Side-chain edits in a nanobody designed against a CGNR zinc finger protein

The target was a zinc finger CGNR domain-containing protein from Paenibacillus: METLWSDFLNSEWHDWRRSGRSEDRLEKLTWQQWFLNHWQLTAPVPMPVEEVLAMRHFRERLHALAVKLAGGGQMEEADWQMLNEHLVQDPVTRRLSGEPGDIRLQYVPVTEDWRHVRAEIAASFSETLLHGETSRIRLCDNPDCRWFFYDDTRNRTKKYCEDKTCGNLMKVRRFRARKKAGADPSEQ

The starting nanobody, numbered sequentially rather than by an antibody scheme, was: QVQLVESGGGLVQPGGSLRLSCAASGFTFYFYSMNWVRQPPGKGLEWVSAIIMFSDFTYYADSVEGRFTIIRDNDKKMVYLQMTSLKTEDTAVYYCARVSETEGFPPEFVFTPEGQGTQVTVSS

Structure prediction before any mutation:
Amino acid sequence: METLWSDFLNSEWHDWRRSGRSEDRLEKLTWQQWFLNHWQLTAPVPMPVEEVLAMRHFRERLHALAVKLAGGGQMEEADWQMLNEHLVQDPVTRRLSGEPGDIRLQYVPVTEDWRHVRAEIAASFSETLLHGETSRIRLCDNPDCRWFFYDDTRNRTKKYCEDKTCGNLMKVRRFRARKKAGADPSEQ
Amino acid sequence: QVQLVESGGGLVQPGGSLRLSCAASGFTFYFYSMNWVRQPPGKGLEWVSAIIMFSDFTYYADSVEGRFTIIRDNDKKMVYLQMTSLKTEDTAVYYCARVSETEGFPPEFVFTPEGQGTQVTVSS
Repeated sequence: METLWSDFLNSEWHDWRRSGRSEDRLEKLTWQQWFLNHWQLTAPVPMPVEEVLAMRHFRERLHALAVKLAGGGQMEEADWQMLNEHLVQDPVTRRLSGEPGDIRLQYVPVTEDWRHVRAEIAASFSETLLHGETSRIRLCDNPDCRWFFYDDTRNRTKKYCEDKTCGNLMKVRRFRARKKAGADPSEQ
Repeated sequence: QVQLVESGGGLVQPGGSLRLSCAASGFTFYFYSMNWVRQPPGKGLEWVSAIIMFSDFTYYADSVEGRFTIIRDNDKKMVYLQMTSLKTEDTAVYYCARVSETEGFPPEFVFTPEGQGTQVTVSS
């Protein structure tokens, strides 16, 4: 939940309360606005139809890679090619910026559109590959949720996307199932 | 300064109706799921209802399903709880609470109220 790439993958939402409801949040203006604002990105809203299709296609390919890595698989040449396909769509210029005594070399995107957003998502996933551990790429253990997260716990003990959500729900479900199983129908 | 201001409570007879309001400020309202929780006299907080960020999907506690309706107005930054067929068991202080997508709202969740709440008393 705390990475750009996982928030992107989780735009395909499933009702973690087992209702069978789901939605594709990529199509939702409020999600697009939230996502761009949350990650300090800029792109046209509402997302153009062609960009929705491109984002779905990228989400599907990145999802397949993330599932493979979460299951203990290895990066392959096709995976590197897929990530690079999106990274190269975002040309940048270089500039010095800042104040006297605190000047930085910045990389500024040529355009602020959904191609830049896909490049930033690919870069976020690449940072996880380069500076993180692929074994920490996880799916929530609640089977109705299907959310990705990066397990940043010391001992890799996080089972659910959020303890206050799916973690607590699974504890409540177990308690209610035990109460029902403890009731003897012959005594009623 | 996040602020949630509940209002619309009062005294009502069993079978009556009441509409609670929650005015939100100090945060981007439509970035959050909104909830109603209540505290019956002498008891802890219990969850009542939720409306999910990004969608119109709603959830209700078993005890209120079919009688209560949660409604969201993103333009006015308001959430409402329309209550009908009120029972004496509905007597409580009602609070609204915001939840990010990563935080949940199962029936036994412990919420920290951010507002003063509004008293609903159902009595003949």

All structures and binding effects here are model predictions, and experiments might show something different.

Trial 1. The starting design served as the first reference, meaning the best design so far. The edit T102I replaced a binder threonine that only grazed target E162. Predicted binding was about the same, and the edit was not kept. The isoleucine lay against target W147, but this hydrophobic contact apparently brought no net gain.

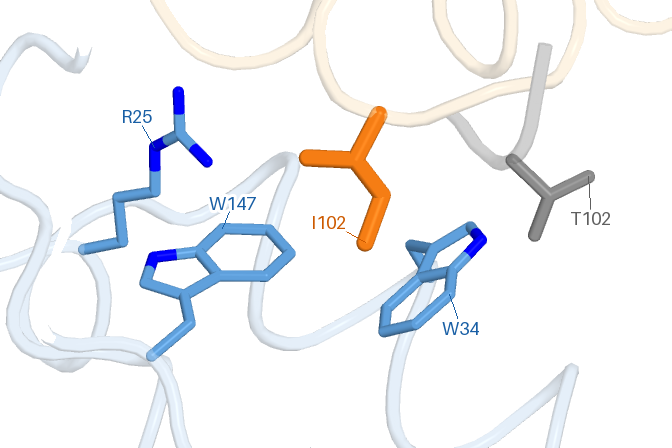
T102I near target R25, W34 and W147, with the old binder laid onto the new pose, the old side chain gray, the new one orange and target residues blue. These views use one predicted model apiece and draw its polar contacts as dashes; only those that persist from model to model count as bonds in the text.

Trial 2. In F57Y+E103A+P107E, the original F57 rested on target W13 and R21, while E103 and P107 lightly brushed target T165 and R17, respectively. The variant was predicted to bind worse and was dropped. It could not be placed reliably on the target, so neither a particular contact nor a single edit could be blamed.

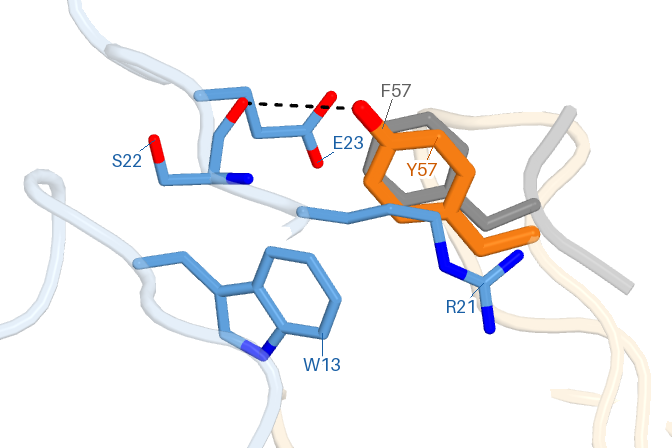
F57Y with target W13, R21, S22 and E23.

Trial 3. M53W+F54L+S55K changed three consecutive binder residues. F54 sat among target R25, T30, W31 and W34, whereas M53 had only marginal contact with target R25, and S55 with target E23. Together the edits were predicted to diminish binding greatly, and the reference stood. No dependable pose emerged. Losing the aromatic ring or crowding its surroundings could have been responsible, but this trial did not separate the two.

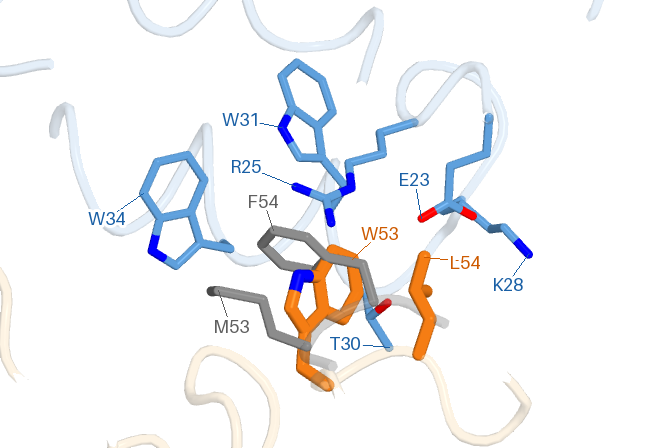
F54L and M53W, laid onto the earlier design's pose, with target E23, R25, K28, T30, W31 and W34.

Trial 4. E103D+G104A+F105D altered the binder's long third loop, where E103 and G104 skimmed target T165 and F105 leaned on target W16. Predicted binding was far worse, and none of the edits was retained. The new contacts were uncertain. A charged aspartate would plausibly be a poor substitute for a ring beside tryptophan, although the other edits may have contributed.

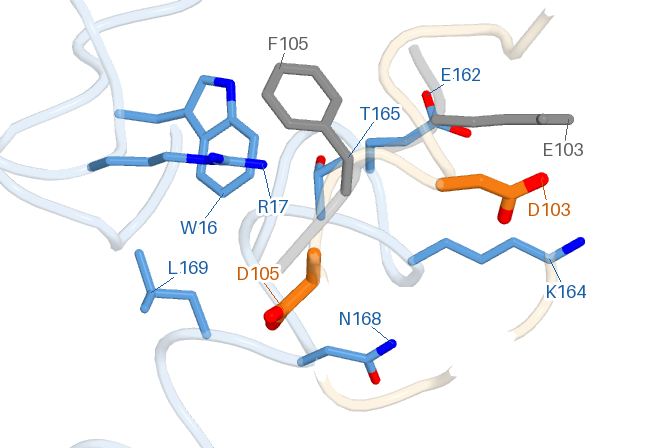
F105D and E103D with target W16, R17, E162, K164, T165, N168 and L169.

Trial 5. E108W put a large aromatic side chain in place of a binder glutamate that had no consistent target partner. The variant was predicted to bind about as well as the reference, which stayed in place. The tryptophan did reach target N168, but covering a small polar side chain probably offered little reward.

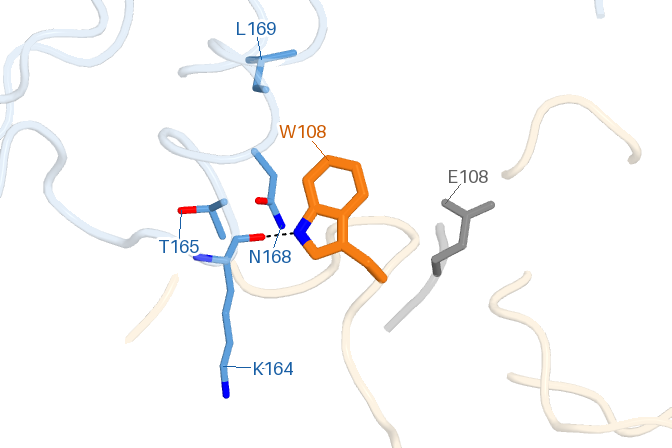
E108W near target K164, T165, N168 and L169, with the old binder laid onto the new pose.

Trial 6. E103H exchanged the binder glutamate at the edge of target T165 for histidine. This edit was predicted to boost binding, and the variant became the reference. H103 made a backbone hydrogen bond with target W13 and nestled among W16, C145, W147, C161, E162, T165 and C166. A largely neutral, polar ring probably suited these tryptophans and the acidic E162 better than a carboxylate did. Elsewhere, binder T102 met target W34, and binder E101 came close to the like charge of target E162.

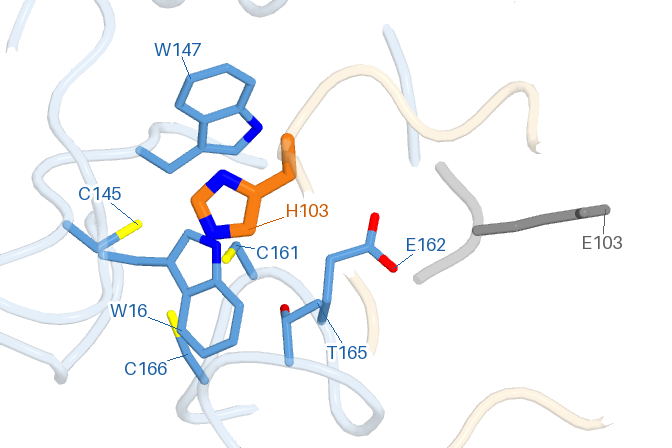
E103H among target W16, C145, W147, C161, E162, T165 and C166, with the old binder laid onto the new pose.

Trial 7. F57T removed a binder ring that now lay against target W13, R21 and E23. The variant was predicted to bind far worse and was set aside. Threonine still touched W13 and formed a hydrogen bond to E23, but it no longer reached R21. The polar bond apparently could not replace a broad aromatic face against tryptophan and arginine.

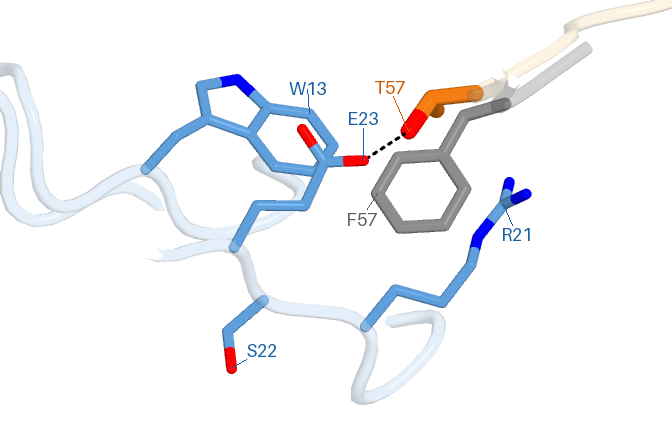
F57T with target W13, R21, S22 and E23.

Trial 8. F54W+Y59K+E101K involved three separate patches. Binder F54 contacted target R25, T30, W31 and W34; binder Y59 hydrogen-bonded to target D15 and R21 and rested on R17; binder E101 lay near target E162. The combination was predicted to diminish binding sharply and was discarded. Without a trustworthy pose, any explanation was tentative: tryptophan may have been too large, or K59 may have been repelled by the arginines.

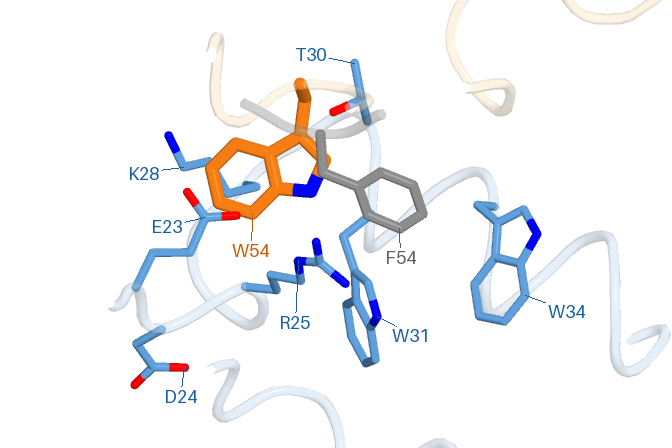
F54W, laid onto the earlier design's pose, with target E23, D24, R25, K28, T30, W31 and W34.

Trial 9. I52W enlarged a binder isoleucine that sat against target W13. Much worse binding was predicted, so isoleucine stayed. The variant had no well-defined placement, which left the cause open, though the rigid double ring may simply have lacked room.

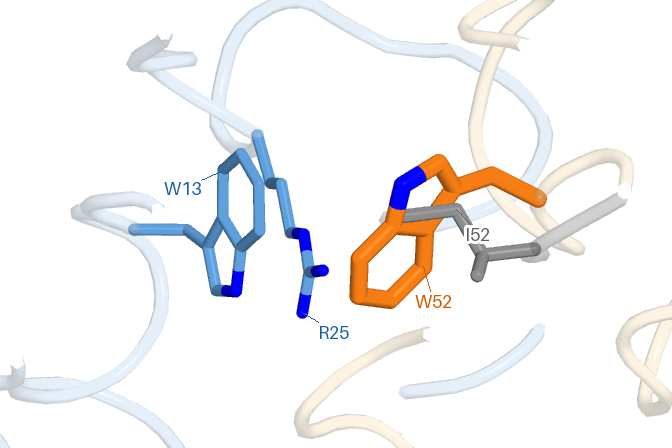
I52W with target W13 and R25.

Trial 10. E101S substituted serine for the binder glutamate next to target E162. The variant was predicted to bind better and became the reference, now carrying E101S+E103H. Serine formed a hydrogen bond to E162, while binder F57 lost its contact with target E23. The likely benefit was that a small hydrogen-bond donor had replaced a repulsion between two negative charges.

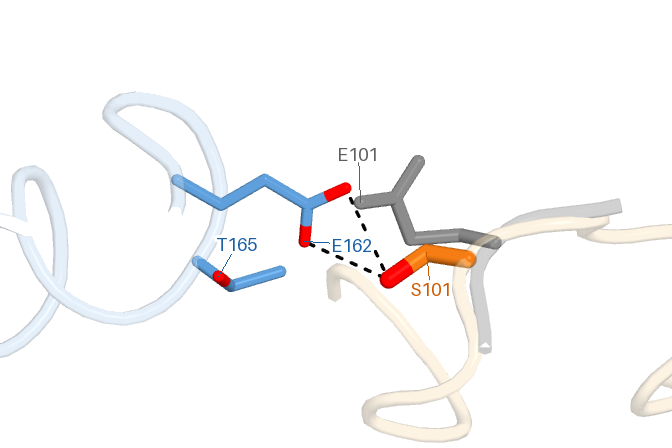
E101S with target E162 and T165.

Trial 11. Before Y30E+T58Q+P106G, binder Y30 lay on target T30 and Q33 and hydrogen-bonded to the latter, binder T58 had a backbone hydrogen bond with target R21, and binder P106 touched target T165. The set was predicted to boost binding, and all three edits entered the reference. E30 had no lasting contact, Q58 preserved the backbone bond, and G106 just reached target R17. Binder T102 moved from target W34 onto R25, trading a backbone hydrogen bond to R25 for a side-chain one, and binder H103 gained a hydrogen bond to target W13. Glycine may have let the loop settle differently, but no edit was tested alone.

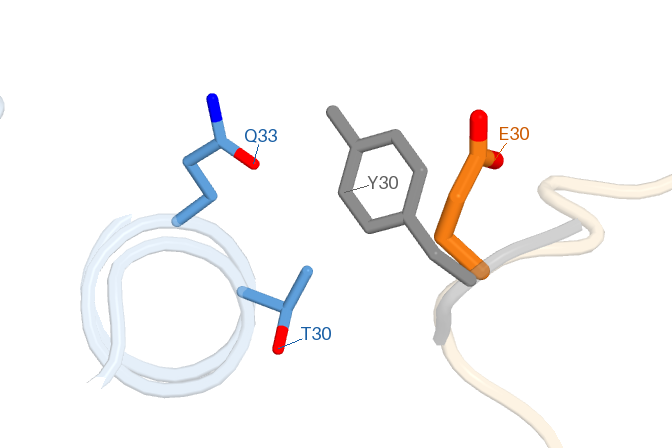
Y30E with target T30 and Q33.

Trial 12. Q58T+F109V+V110T changed binder Q58, backbone-bonded to target R21; binder F109, resting on target K164 and T165; and binder V110, glancing off target N168. Predicted binding hardly changed, and the reference was kept. The backbone bond survived, V109 met target W16, T110 had no regular partner, and binder T102 gained contact with target W13. The new packing may have offset what was lost.

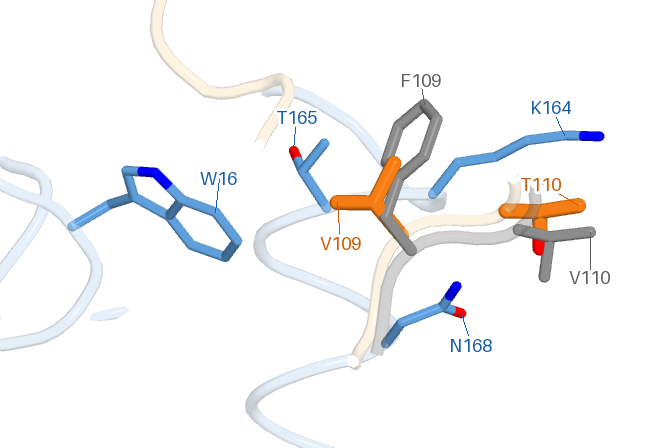
F109V and V110T with target W16, K164, T165 and N168.

Trial 13. I52Y placed tyrosine where the binder's isoleucine touched target W13. It was predicted to diminish binding severely and was not adopted. Yet the tyrosine both contacted and hydrogen-bonded to target W13 and R25. Nearby, binder T102 lost its packing and side-chain bond to R25, returning to the backbone bond and target W34, and binder H103 lost its packing against W13. As with tryptophan here, excess bulk was the likely problem, disturbing neighboring interactions.

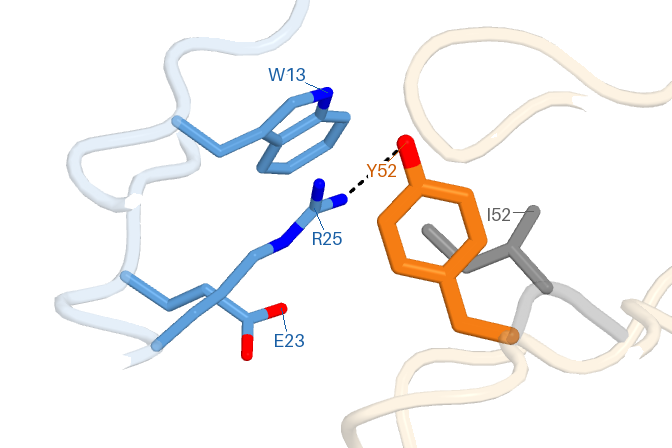
I52Y with target W13, E23 and R25.

Trial 14. F31H+F54L+S101H replaced binder F31, which covered target Q33, W34 and N37; binder F54, set among target R25, T30, W31 and W34; and the serine bonded to target E162. This variant was predicted to bind far worse and was dropped. H31 lost Q33, L54 kept only the tryptophans, and H101 touched target W147 and E162 without the hydrogen bond. Binder M53 gained contact with W34. Reduced coverage of the target helix and the missing bond could both have mattered.

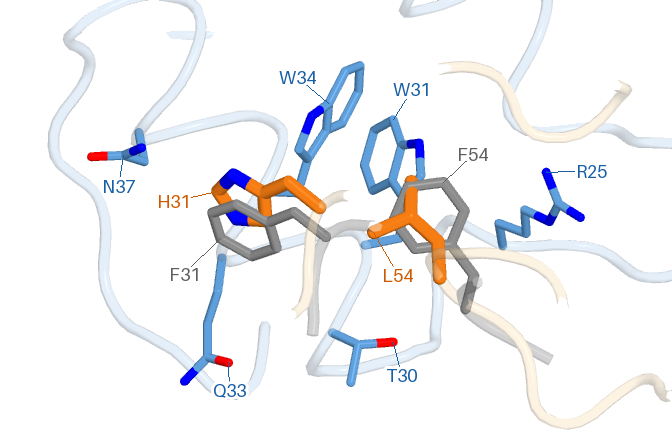
F54L and F31H with target R25, T30, W31, Q33, W34 and N37.

Trial 15. F31E changed only the binder ring spanning target Q33, W34 and N37. The prediction was for worse binding, so phenylalanine remained. Glutamate retained just W34, and binder E108 lost contact with target V172. A narrow, charged side chain presumably covered this helix surface less well and was costlier to shield from water.

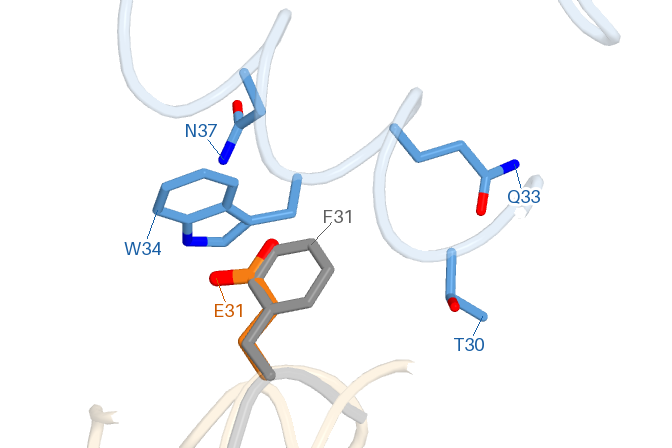
F31E with target T30, Q33, W34 and N37.

Trial 16. F57Y, now alone, added a hydroxyl to the binder ring lying against target W13, R21 and E23. Binding was predicted to be essentially unchanged, and the reference kept F57. Tyrosine held on to W13 and R21 and hydrogen-bonded to the backbone of target S22, while binder H103 lost its packing against W13. Compared with threonine, this suggested that the ring was what mattered. It also pointed to E103A or P107E in trial 2, although the reference had since changed.

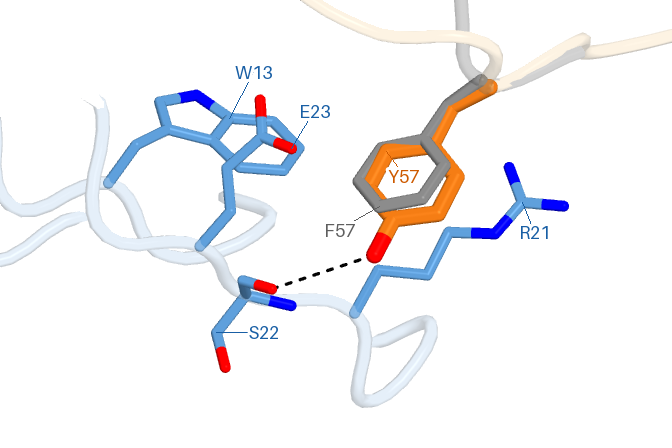
F57Y beside target W13, R21, S22 and E23.

Trial 17. F105L swapped the binder phenylalanine on target W16 and R17 for leucine. The edit was predicted to diminish binding and was left out. Leucine only brushed target W16, K164 and T165. Binder Y59 shifted its packing from target R21 to R17, and binder T102 from target R25 to W34. Hydrophobicity alone seemed insufficient, perhaps because a flat ring reached W16 and R17 more fully.

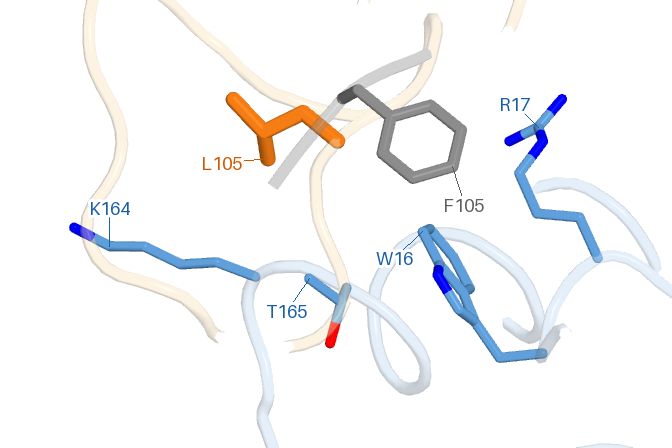
F105L with target W16, R17, K164 and T165.

Trial 18. M53W replaced a binder methionine that had only faint contact with target R25 and W34. Far worse binding was predicted, and methionine stayed. The tryptophan pressed against target T30 and W34, and binder H103 gained target C145. However, binder F31, H103 and E108 lost their packing against target N37, W13 and V172, respectively. The added bulk probably shifted the wider interface, and may also have contributed in trial 3.

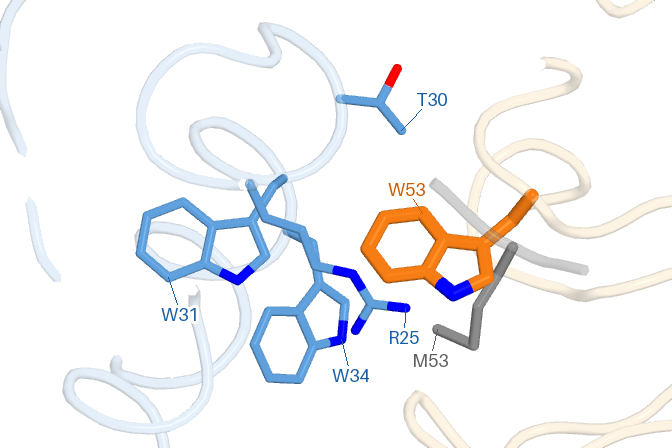
M53W with target R25, T30, W31 and W34.

The best design overall came from trial 11, carried Y30E+T58Q+E101S+E103H+P106G, and was predicted to bind far better than the start: QVQLVESGGGLVQPGGSLRLSCAASGFTFEFYSMNWVRQPPGKGLEWVSAIIMFSDFQYYADSVEGRFTIIRDNDKKMVYLQMTSLKTEDTAVYYCARVSSTHGFGPEFVFTPEGQGTQVTVSS

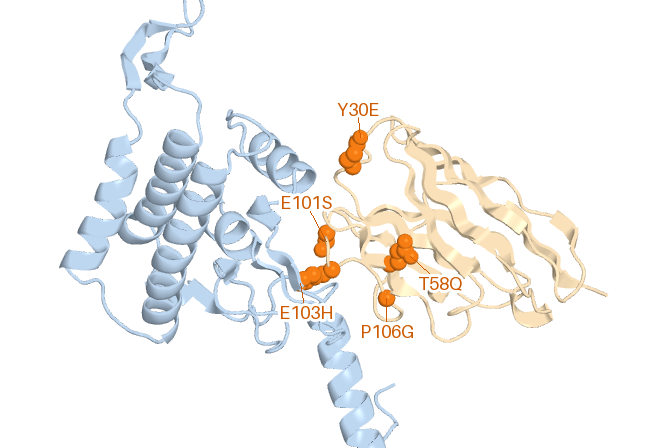
The whole final complex, with the target pale blue, the binder pale orange and side chains that differ from the start as orange spheres.

For this target, the predictions favored binder rings laid against tryptophans and arginines. In the confidently modelled final interface, binder F31 and F54 covered the target helix around W34, binder F57 lay on target W13 and R21, and binder F105 on target W16 and R17. Tyrosine served about equally at position 57. Binder H103 supplied a polar ring among target W13, W16 and W147.

Around these rings, the predictions favored a small, neutral hydrogen-bond donor at binder position 101, facing target E162. Further hydrogen bonds joined binder Y59 to target D15, binder T102 to target W13 and R25, and the backbone at binder position 58 to target R21. Binder E108 formed a salt bridge with target R17 and binder F109 met target K164 and T165, although both positions tolerated change in the variants tried.

The predictions argued against bulky aromatics at binder positions 52 and 53, removing the rings at 31, 57 and 105, and negative charge beside target E162. F54 also seemed worth preserving, though it was only changed alongside other edits. Extra contacts did not improve predicted binding when they came at the expense of the surrounding fit.